Scientist: The target is the chloroplast large ribosomal subunit protein uL14c: MIQPQTHLNVADNSGARELMCIRILGASNRRYAYIGDIVVAVIKQAVPNTNLERSEVIRAVIVRTCKQLKRSNGIIIQYDDNAAVIIDQEGNPKGTRIFCAIARELRQLNFTKIVSLAPEVL

The starting design is a 64-residue minibinder: SSEAELARVMREFNYYNRRQGRFPKAVRPEPGADPKLGLKAIKELFKEVMAREKAREKAKKKHQ

This is the structural model for those sequences.
């Protein structure tokens, strides 16, 4: 479950490796973020020599979750980690590649740029 | 039975993805759902994953 203080893997090549969720945008009464939610997060680990640095505050879209996802097709799917893709103020991904799988629900939520960069959409 | 076949195919899918270092962690049948519906869904998903893997292997050969 993703909530403030939850650590997130970075699923892109933006220069960050790990984030910590600070708050969930648009979720005045919600305690948890789900696939497609945007969070404000702080960078806890970053790759050297990039434009992103530790302690920098950014926005990110949740693309994988350890929470069980019920699909309408008779299956339940669950990912190995909580992961996010870093975005700018306009909602565009900062990276050019996405690593590993991302949730198919992102397509239905109109994250087409992010989906196009992913090697697997499950 | 359809339930047994579903369980078998899901175990194969989960093993394949784990071996390849992929997510998801697990795919399971929804309780109370028609096992034939789940079986169709998992077979389609498995086919898609294997097709993408074959394409990546072909791309690796071009890089070498």
């Amino acid at each position: 479950m993703i909530q403030p203080q939850t650590h997130l893997n970075v699923a892109d090549n933006s220069g960050a490796r790990e984030l910590m969720c600070i708050r969930i945008l648009g979720a005045s009464n919600r305690r948890y973020a789900y696939i497609g939610d945007i969070v404000v997060a702080v960078i806890k680990q970053a790759v050297p020599n990039t434009n992103l640095e530790r302690s920098e505050v950014i926005r990110a879209v949740i693309v994988r979750t350890c929470k069980q996802l019920k699909r309408s097709n008779g299956i339940i799917i669950q990912y190995d980690d909580n992961a996010a893709v870093i975005i700018d103020q306009e909602g565009n991904p900062k990276g050019t590649r996405i690593f590993c799988a991302i949730a198919r629900e992102l397509r239905q939520l109109n994250f087409t740029k992010i989906v196009s960069l992913a090697p697997e959409v499950l | 039975s359809s339930e047994a076949e579903l369980a078998r195919v899901m175990r194969e899918f989960n093993y394949y993805n784990r071996r390849q270092g992929r997510f998801p962690k697990a795919v399971r049948p929804e309780p109370g759902a028609d096992p034939k519906l789940g079986l169709k869904a998992i077979k389609e998903l498995f086919k898609e994953v294997m097709a993408r893997e074959k394409a990546r292997e072909k791309a690796k050969k071009k890089h070498q």

How does it sit?

Colleague: Every structure and binding effect here is computed, not measured. The binder's strand and flanking loops, residues 23 to 30, run along target G74 to D80, making backbone hydrogen bonds. Its second helix rests on target N73 and L122 and forms salt bridges with target R104 and E120. This is our first baseline.

Scientist: What does the first trial, P24V+E30K, do?

Colleague: Computed binding goes up, and both loop edits enter the baseline. Valine keeps proline's contacts with target I77, Y79 and L122. Lysine adds packing on target I75 and a hydrogen bond to the target's R71 backbone. That may secure the loop, though either edit could be responsible.

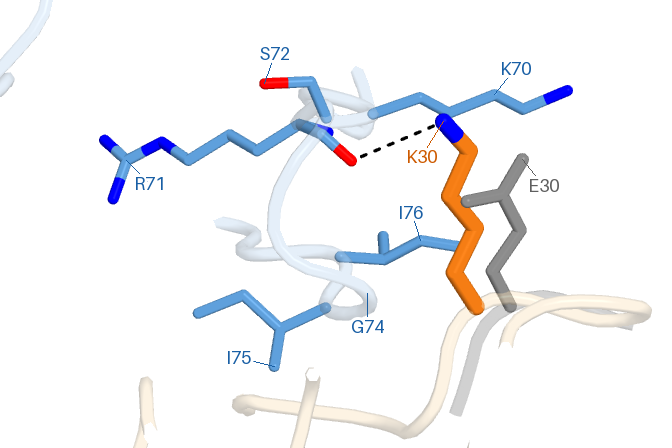
E30K beside target R71, G74 and I75, with the old side chain gray, the new one orange and the target blue. Here and below, any dashes link polar atoms that lie close in one sampled model; a bond that most other predictions lack is treated as absent in the text.

Scientist: And V9I+G38A, one in each helix?

Colleague: The predicted effect is negative, so the baseline stays. Position 9 makes no lasting contact, and 38 only grazes the target around G74. Elsewhere, binder M10 and V27 lose target I75, and binder L37 loses target N73, suggesting disturbed packing.

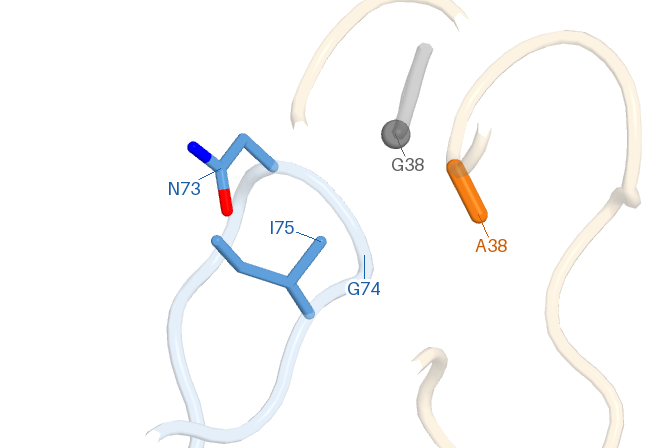
G38A near target N73, G74 and I75.

Scientist: What about F23L+A26G, in the loop before the strand?

Colleague: This is predicted to bind more tightly and becomes the baseline. The smaller leucine keeps target R64, D80 and C100 but lets go of D81. Glycine preserves the backbone bond to target Q78. Binder R28 shifts its hydrogen bond from target Q78 to Q68, but the contacts offer no clear explanation.

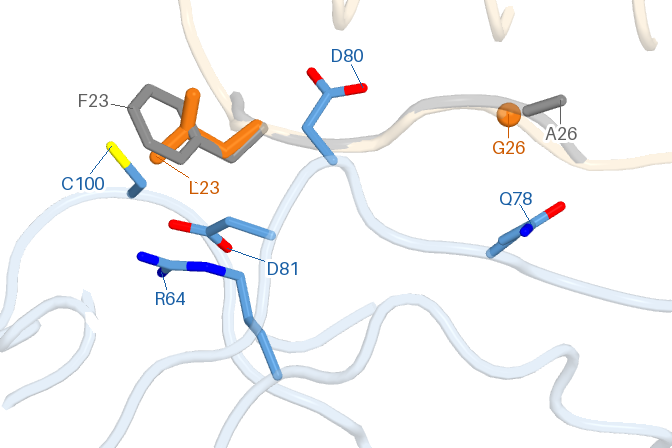
F23L+A26G with target R64, Q78, D80 and C100.

Scientist: How do the loop edits R22Y+A33T fare?

Colleague: Computed binding is essentially unchanged, and neither is kept. Tyrosine gives up arginine's salt bridge to target E120, yet still lies against it and keeps the backbone bond to target A101. Position 33 just brushes target G74 either way. That salt bridge appears dispensable.

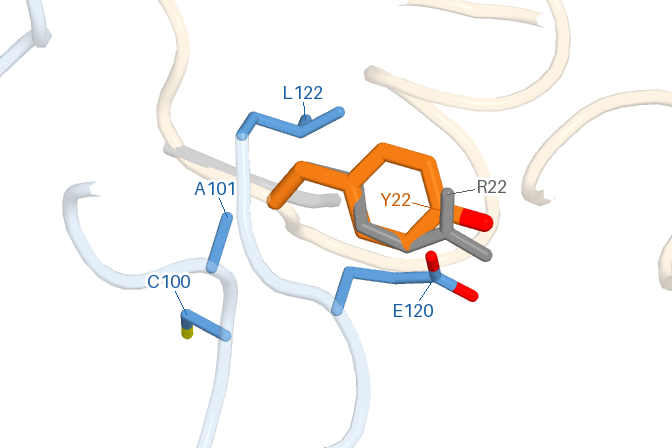
R22Y beside target A101 and E120.

Scientist: And V24L+L37I+A41E?

Colleague: Computed binding goes down, so all three are dropped. Loop residue 24 and helix residue 37 keep their partners. Glutamate at 41 adds a hydrogen bond to target N73, but binder L45 loses target L122. The new bond may not repay the lost hydrophobic contact.

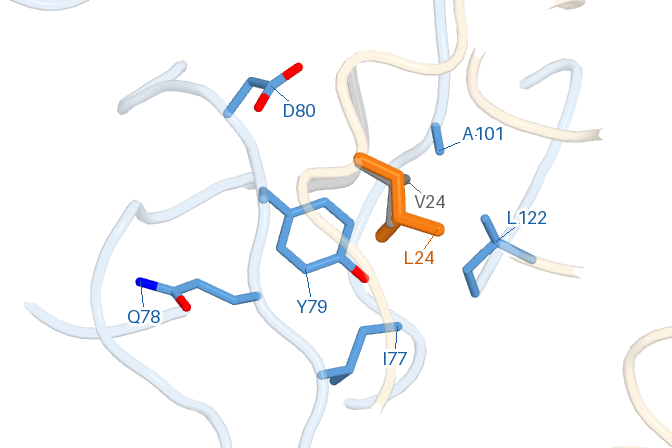
V24L among target I77, Y79 and L122.

Scientist: What comes of the helix edits R19K+G38A+L45M?

Colleague: The predicted effect is positive, and all three carry forward. Methionine, longer and more flexible than leucine, keeps target L122 and also reaches I75, a plausible source of the gain. Position 19 has no steady contact, and 38 remains peripheral. G38A has now accompanied both a loss and a gain, so its own effect is unclear.

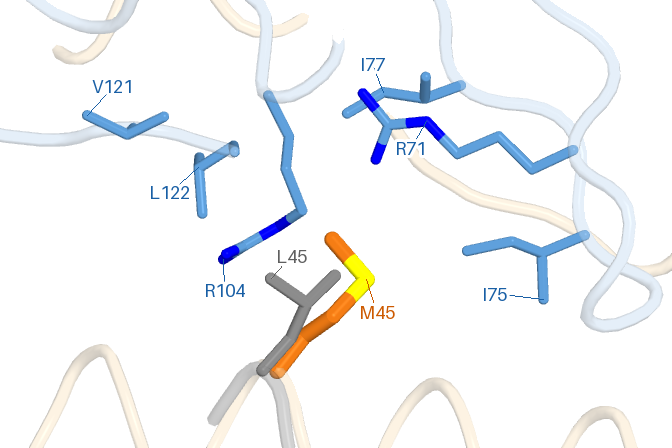
L45M with target I75, R104 and L122.

Scientist: What if two earlier edits are reversed, with L23F+K30E?

Colleague: That is predicted to bind more weakly, and the baseline holds. Phenylalanine trades packing on target D80 for D81. Glutamate loses the bond to the target's R71 backbone and contact with its K70, R71 and I75. Lysine can donate a hydrogen bond to a backbone carbonyl, whereas glutamate cannot, which fits the first trial too.

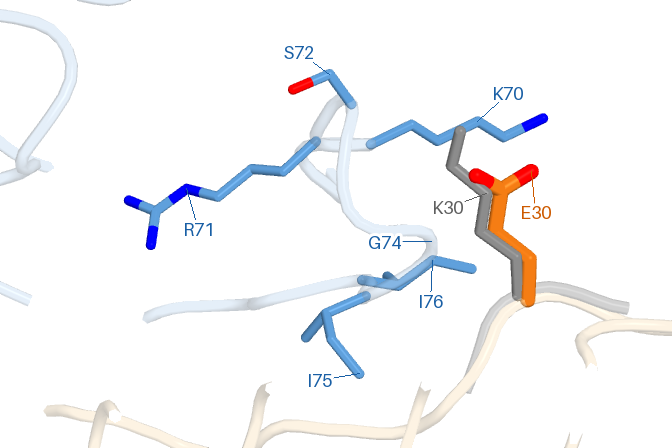
K30E beside target K70, R71 and I75.

Scientist: And V24H+V27F?

Colleague: Computed binding rises, giving a new baseline. On the strand, valine touches only target I77, while phenylalanine spans I75, I77 and L122. Histidine at 24 leaves the target's I77, Y79 and L122 to hydrogen-bond with its D80, and binder L23 moves onto the vacated patch. The loop seems to rearrange so that polar and hydrophobic side chains each find suitable partners.

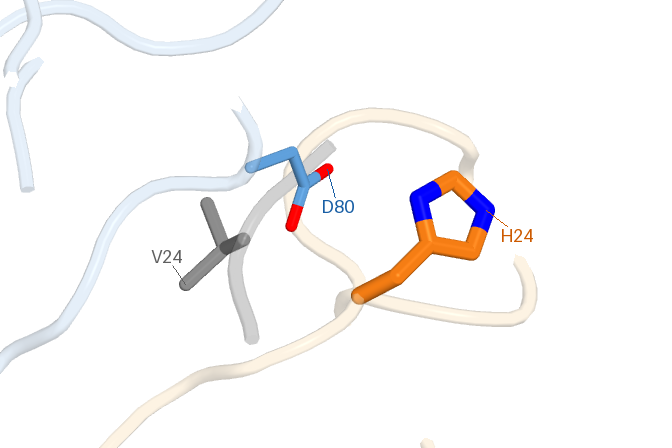
V24H near target D80, with the old binder laid onto the new pose.

Scientist: What does R28V+R52D do?

Colleague: The predicted effect is strongly negative, and it is discarded. No reliable arrangement emerges, so only the old contacts offer clues. In the baseline, strand residue R28 hydrogen-bonds to target Q68, and helix residue R52 to the target's P119 backbone. Neither new side chain can donate such bonds, and aspartate might repel target E120.

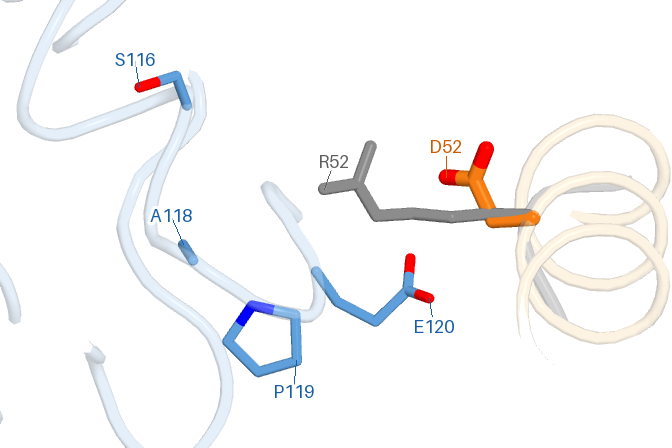
R52D near target P119 and E120, with the variant laid onto the earlier design's pose.

Scientist: How about K25Y+E48D?

Colleague: Computed binding falls sharply, so neither stays, and the binder's placement is uncertain. In the baseline, loop residue K25 lies against target Q78 and D80, while helix residue E48 pairs with target R104 and R107. Removing a positive charge beside an aspartate and shortening the acid could both cost something.

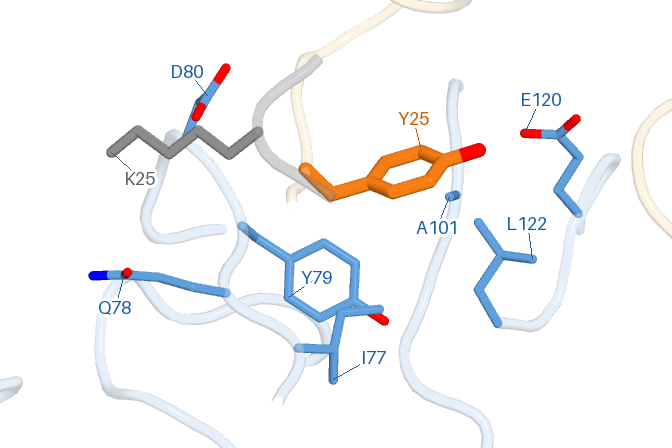
K25Y with target Q78, Y79 and D80.

Scientist: And V49Y+R52K, in the second helix?

Colleague: It is predicted to bind far more weakly and is set aside. Valine sits against target E120, whereas tyrosine hardly meets it. Lysine retains the bond to the target's P119 backbone, but binder L23 and F27 both lose target L122. Perhaps the bulky ring disrupts the neighbouring packing.

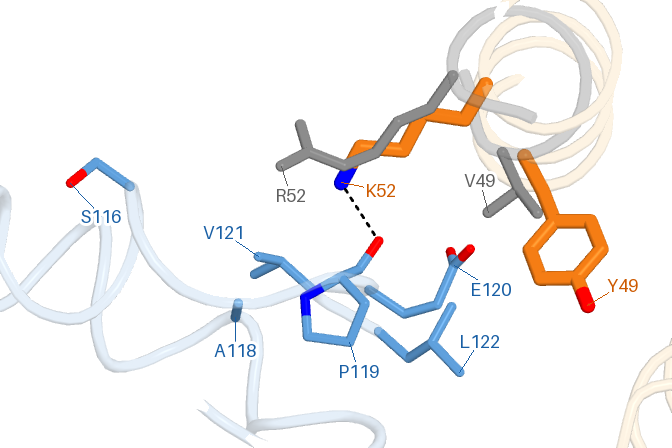
V49Y+R52K near target P119, E120 and L122.

Scientist: In the same helix, what about I42M+E48D+V49L?

Colleague: Computed binding goes down, leaving the baseline in place. Methionine makes fuller contact with target I75, aspartate keeps both salt bridges, and leucine still meets target E120. Binder R52 switches from the target's P119 backbone to its V115. Nothing here clearly accounts for the decline.

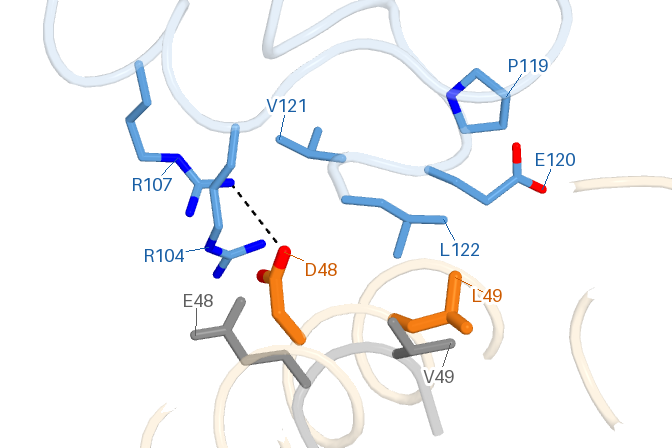
E48D+V49L with target R104, R107 and E120.

Scientist: And A41I+R52D+R56K, also in that helix?

Colleague: The predicted effect is large and negative. None is kept, and the binder cannot be placed with confidence. In the baseline, A41 nestles against target N73, both arginines bond to the target's P119 backbone, and R56 pairs with target E120. Crowding or charge mismatch could contribute. Every trial replacing R52 fares much worse, though none changes it alone.

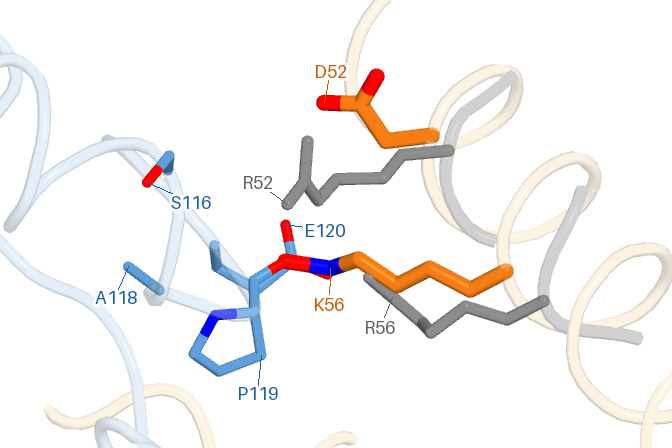
R52D+R56K near target P119 and E120.

Scientist: What happens with A38H+M45Q?

Colleague: Computed binding drops steeply, with no dependable pose, so the baseline stands. There, helix residue A38 lies against target G74 and makes a backbone bond to N73, probably leaving little room for histidine. Glutamine also makes position 45 polar, where methionine contacts target R104 and L122.

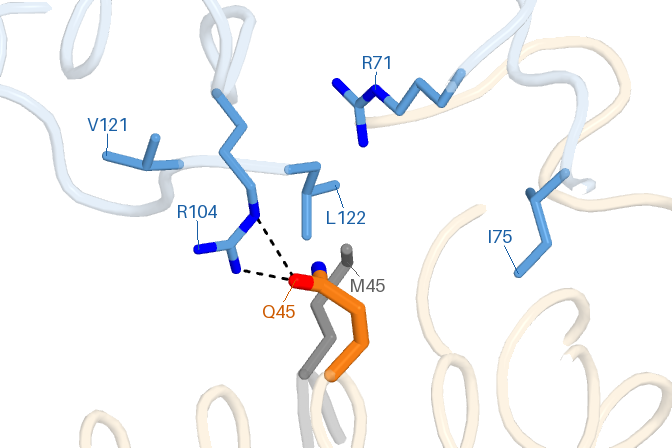
M45Q beside target R104 and L122.

Scientist: And K30W+M45Q?

Colleague: This is predicted to bind more weakly and is not adopted. In the loop, tryptophan gains target K70 but loses I75 and the bond to the R71 backbone, losses it shares with glutamate. Glutamine keeps methionine's partners, hinting that histidine contributes to the previous trial's steeper drop.

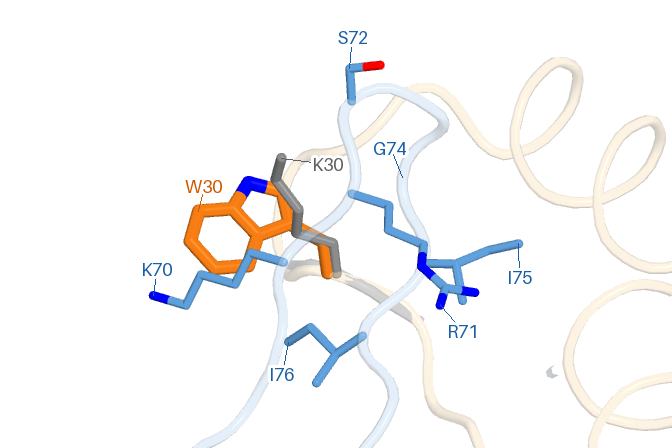
K30W with target K70, R71 and I75.

Scientist: What does L23H+F27M give?

Colleague: Computed binding goes far down, and both are rejected. Methionine keeps phenylalanine's partners on the strand, but histidine at 23 abandons target I77, Y79 and L122 for D80 and C100. Binder H24 loses its hydrogen bond to target D80 and moves onto Y79 and L122. A polar residue at 23 seems to undo the earlier loop rearrangement.

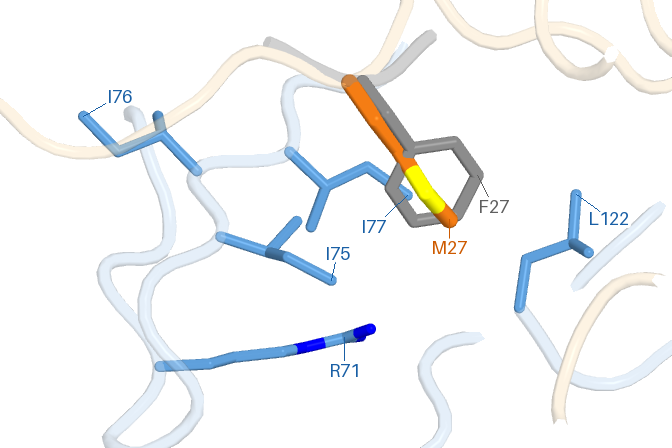
F27M among target I75, I77 and L122.

Scientist: Which design is best overall?

Colleague: The one carrying R19K+F23L+P24H+A26G+V27F+E30K+G38A+L45M. It is predicted to bind far more tightly than the start, with a confidently modelled interface: SSEAELARVMREFNYYNRKQGRLHKGFRPKPGADPKLALKAIKEMFKEVMAREKAREKAKKKHQ

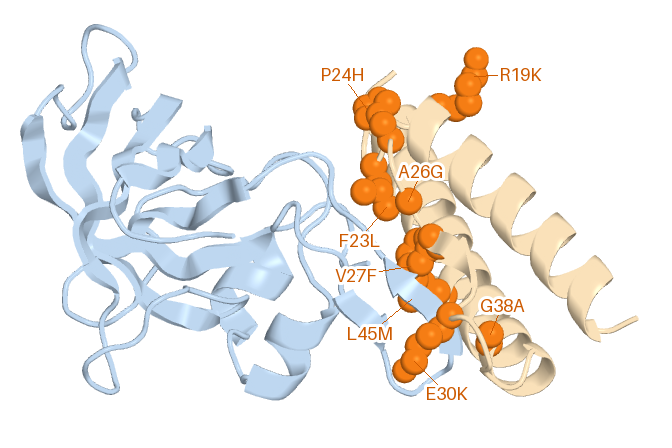
The final complex, with the target pale blue, the binder pale orange and side chains that differ from the start as orange spheres.

Scientist: So what does this target want?

Colleague: The predictions favor backbone pairing along target G74, I76 and Q78, with hydrophobic binder residues L23, F27 and M45 covering the target's I75, I77, Y79 and L122. Around that core, they favor histidine at binder 24 for target D80, and lysine at 30 for the target's R71 backbone. On the second helix, they favor glutamate at 48 facing target R104 and R107, and arginines at 52 and 56 facing target P119 and E120.

They disfavor bulk at binder 38, 41 and 49, polar residues at 23 and 45, an acid at 30 or 52, and the tested replacements of K25 and R28. Because the edits come in groups, each single-position preference remains an inference.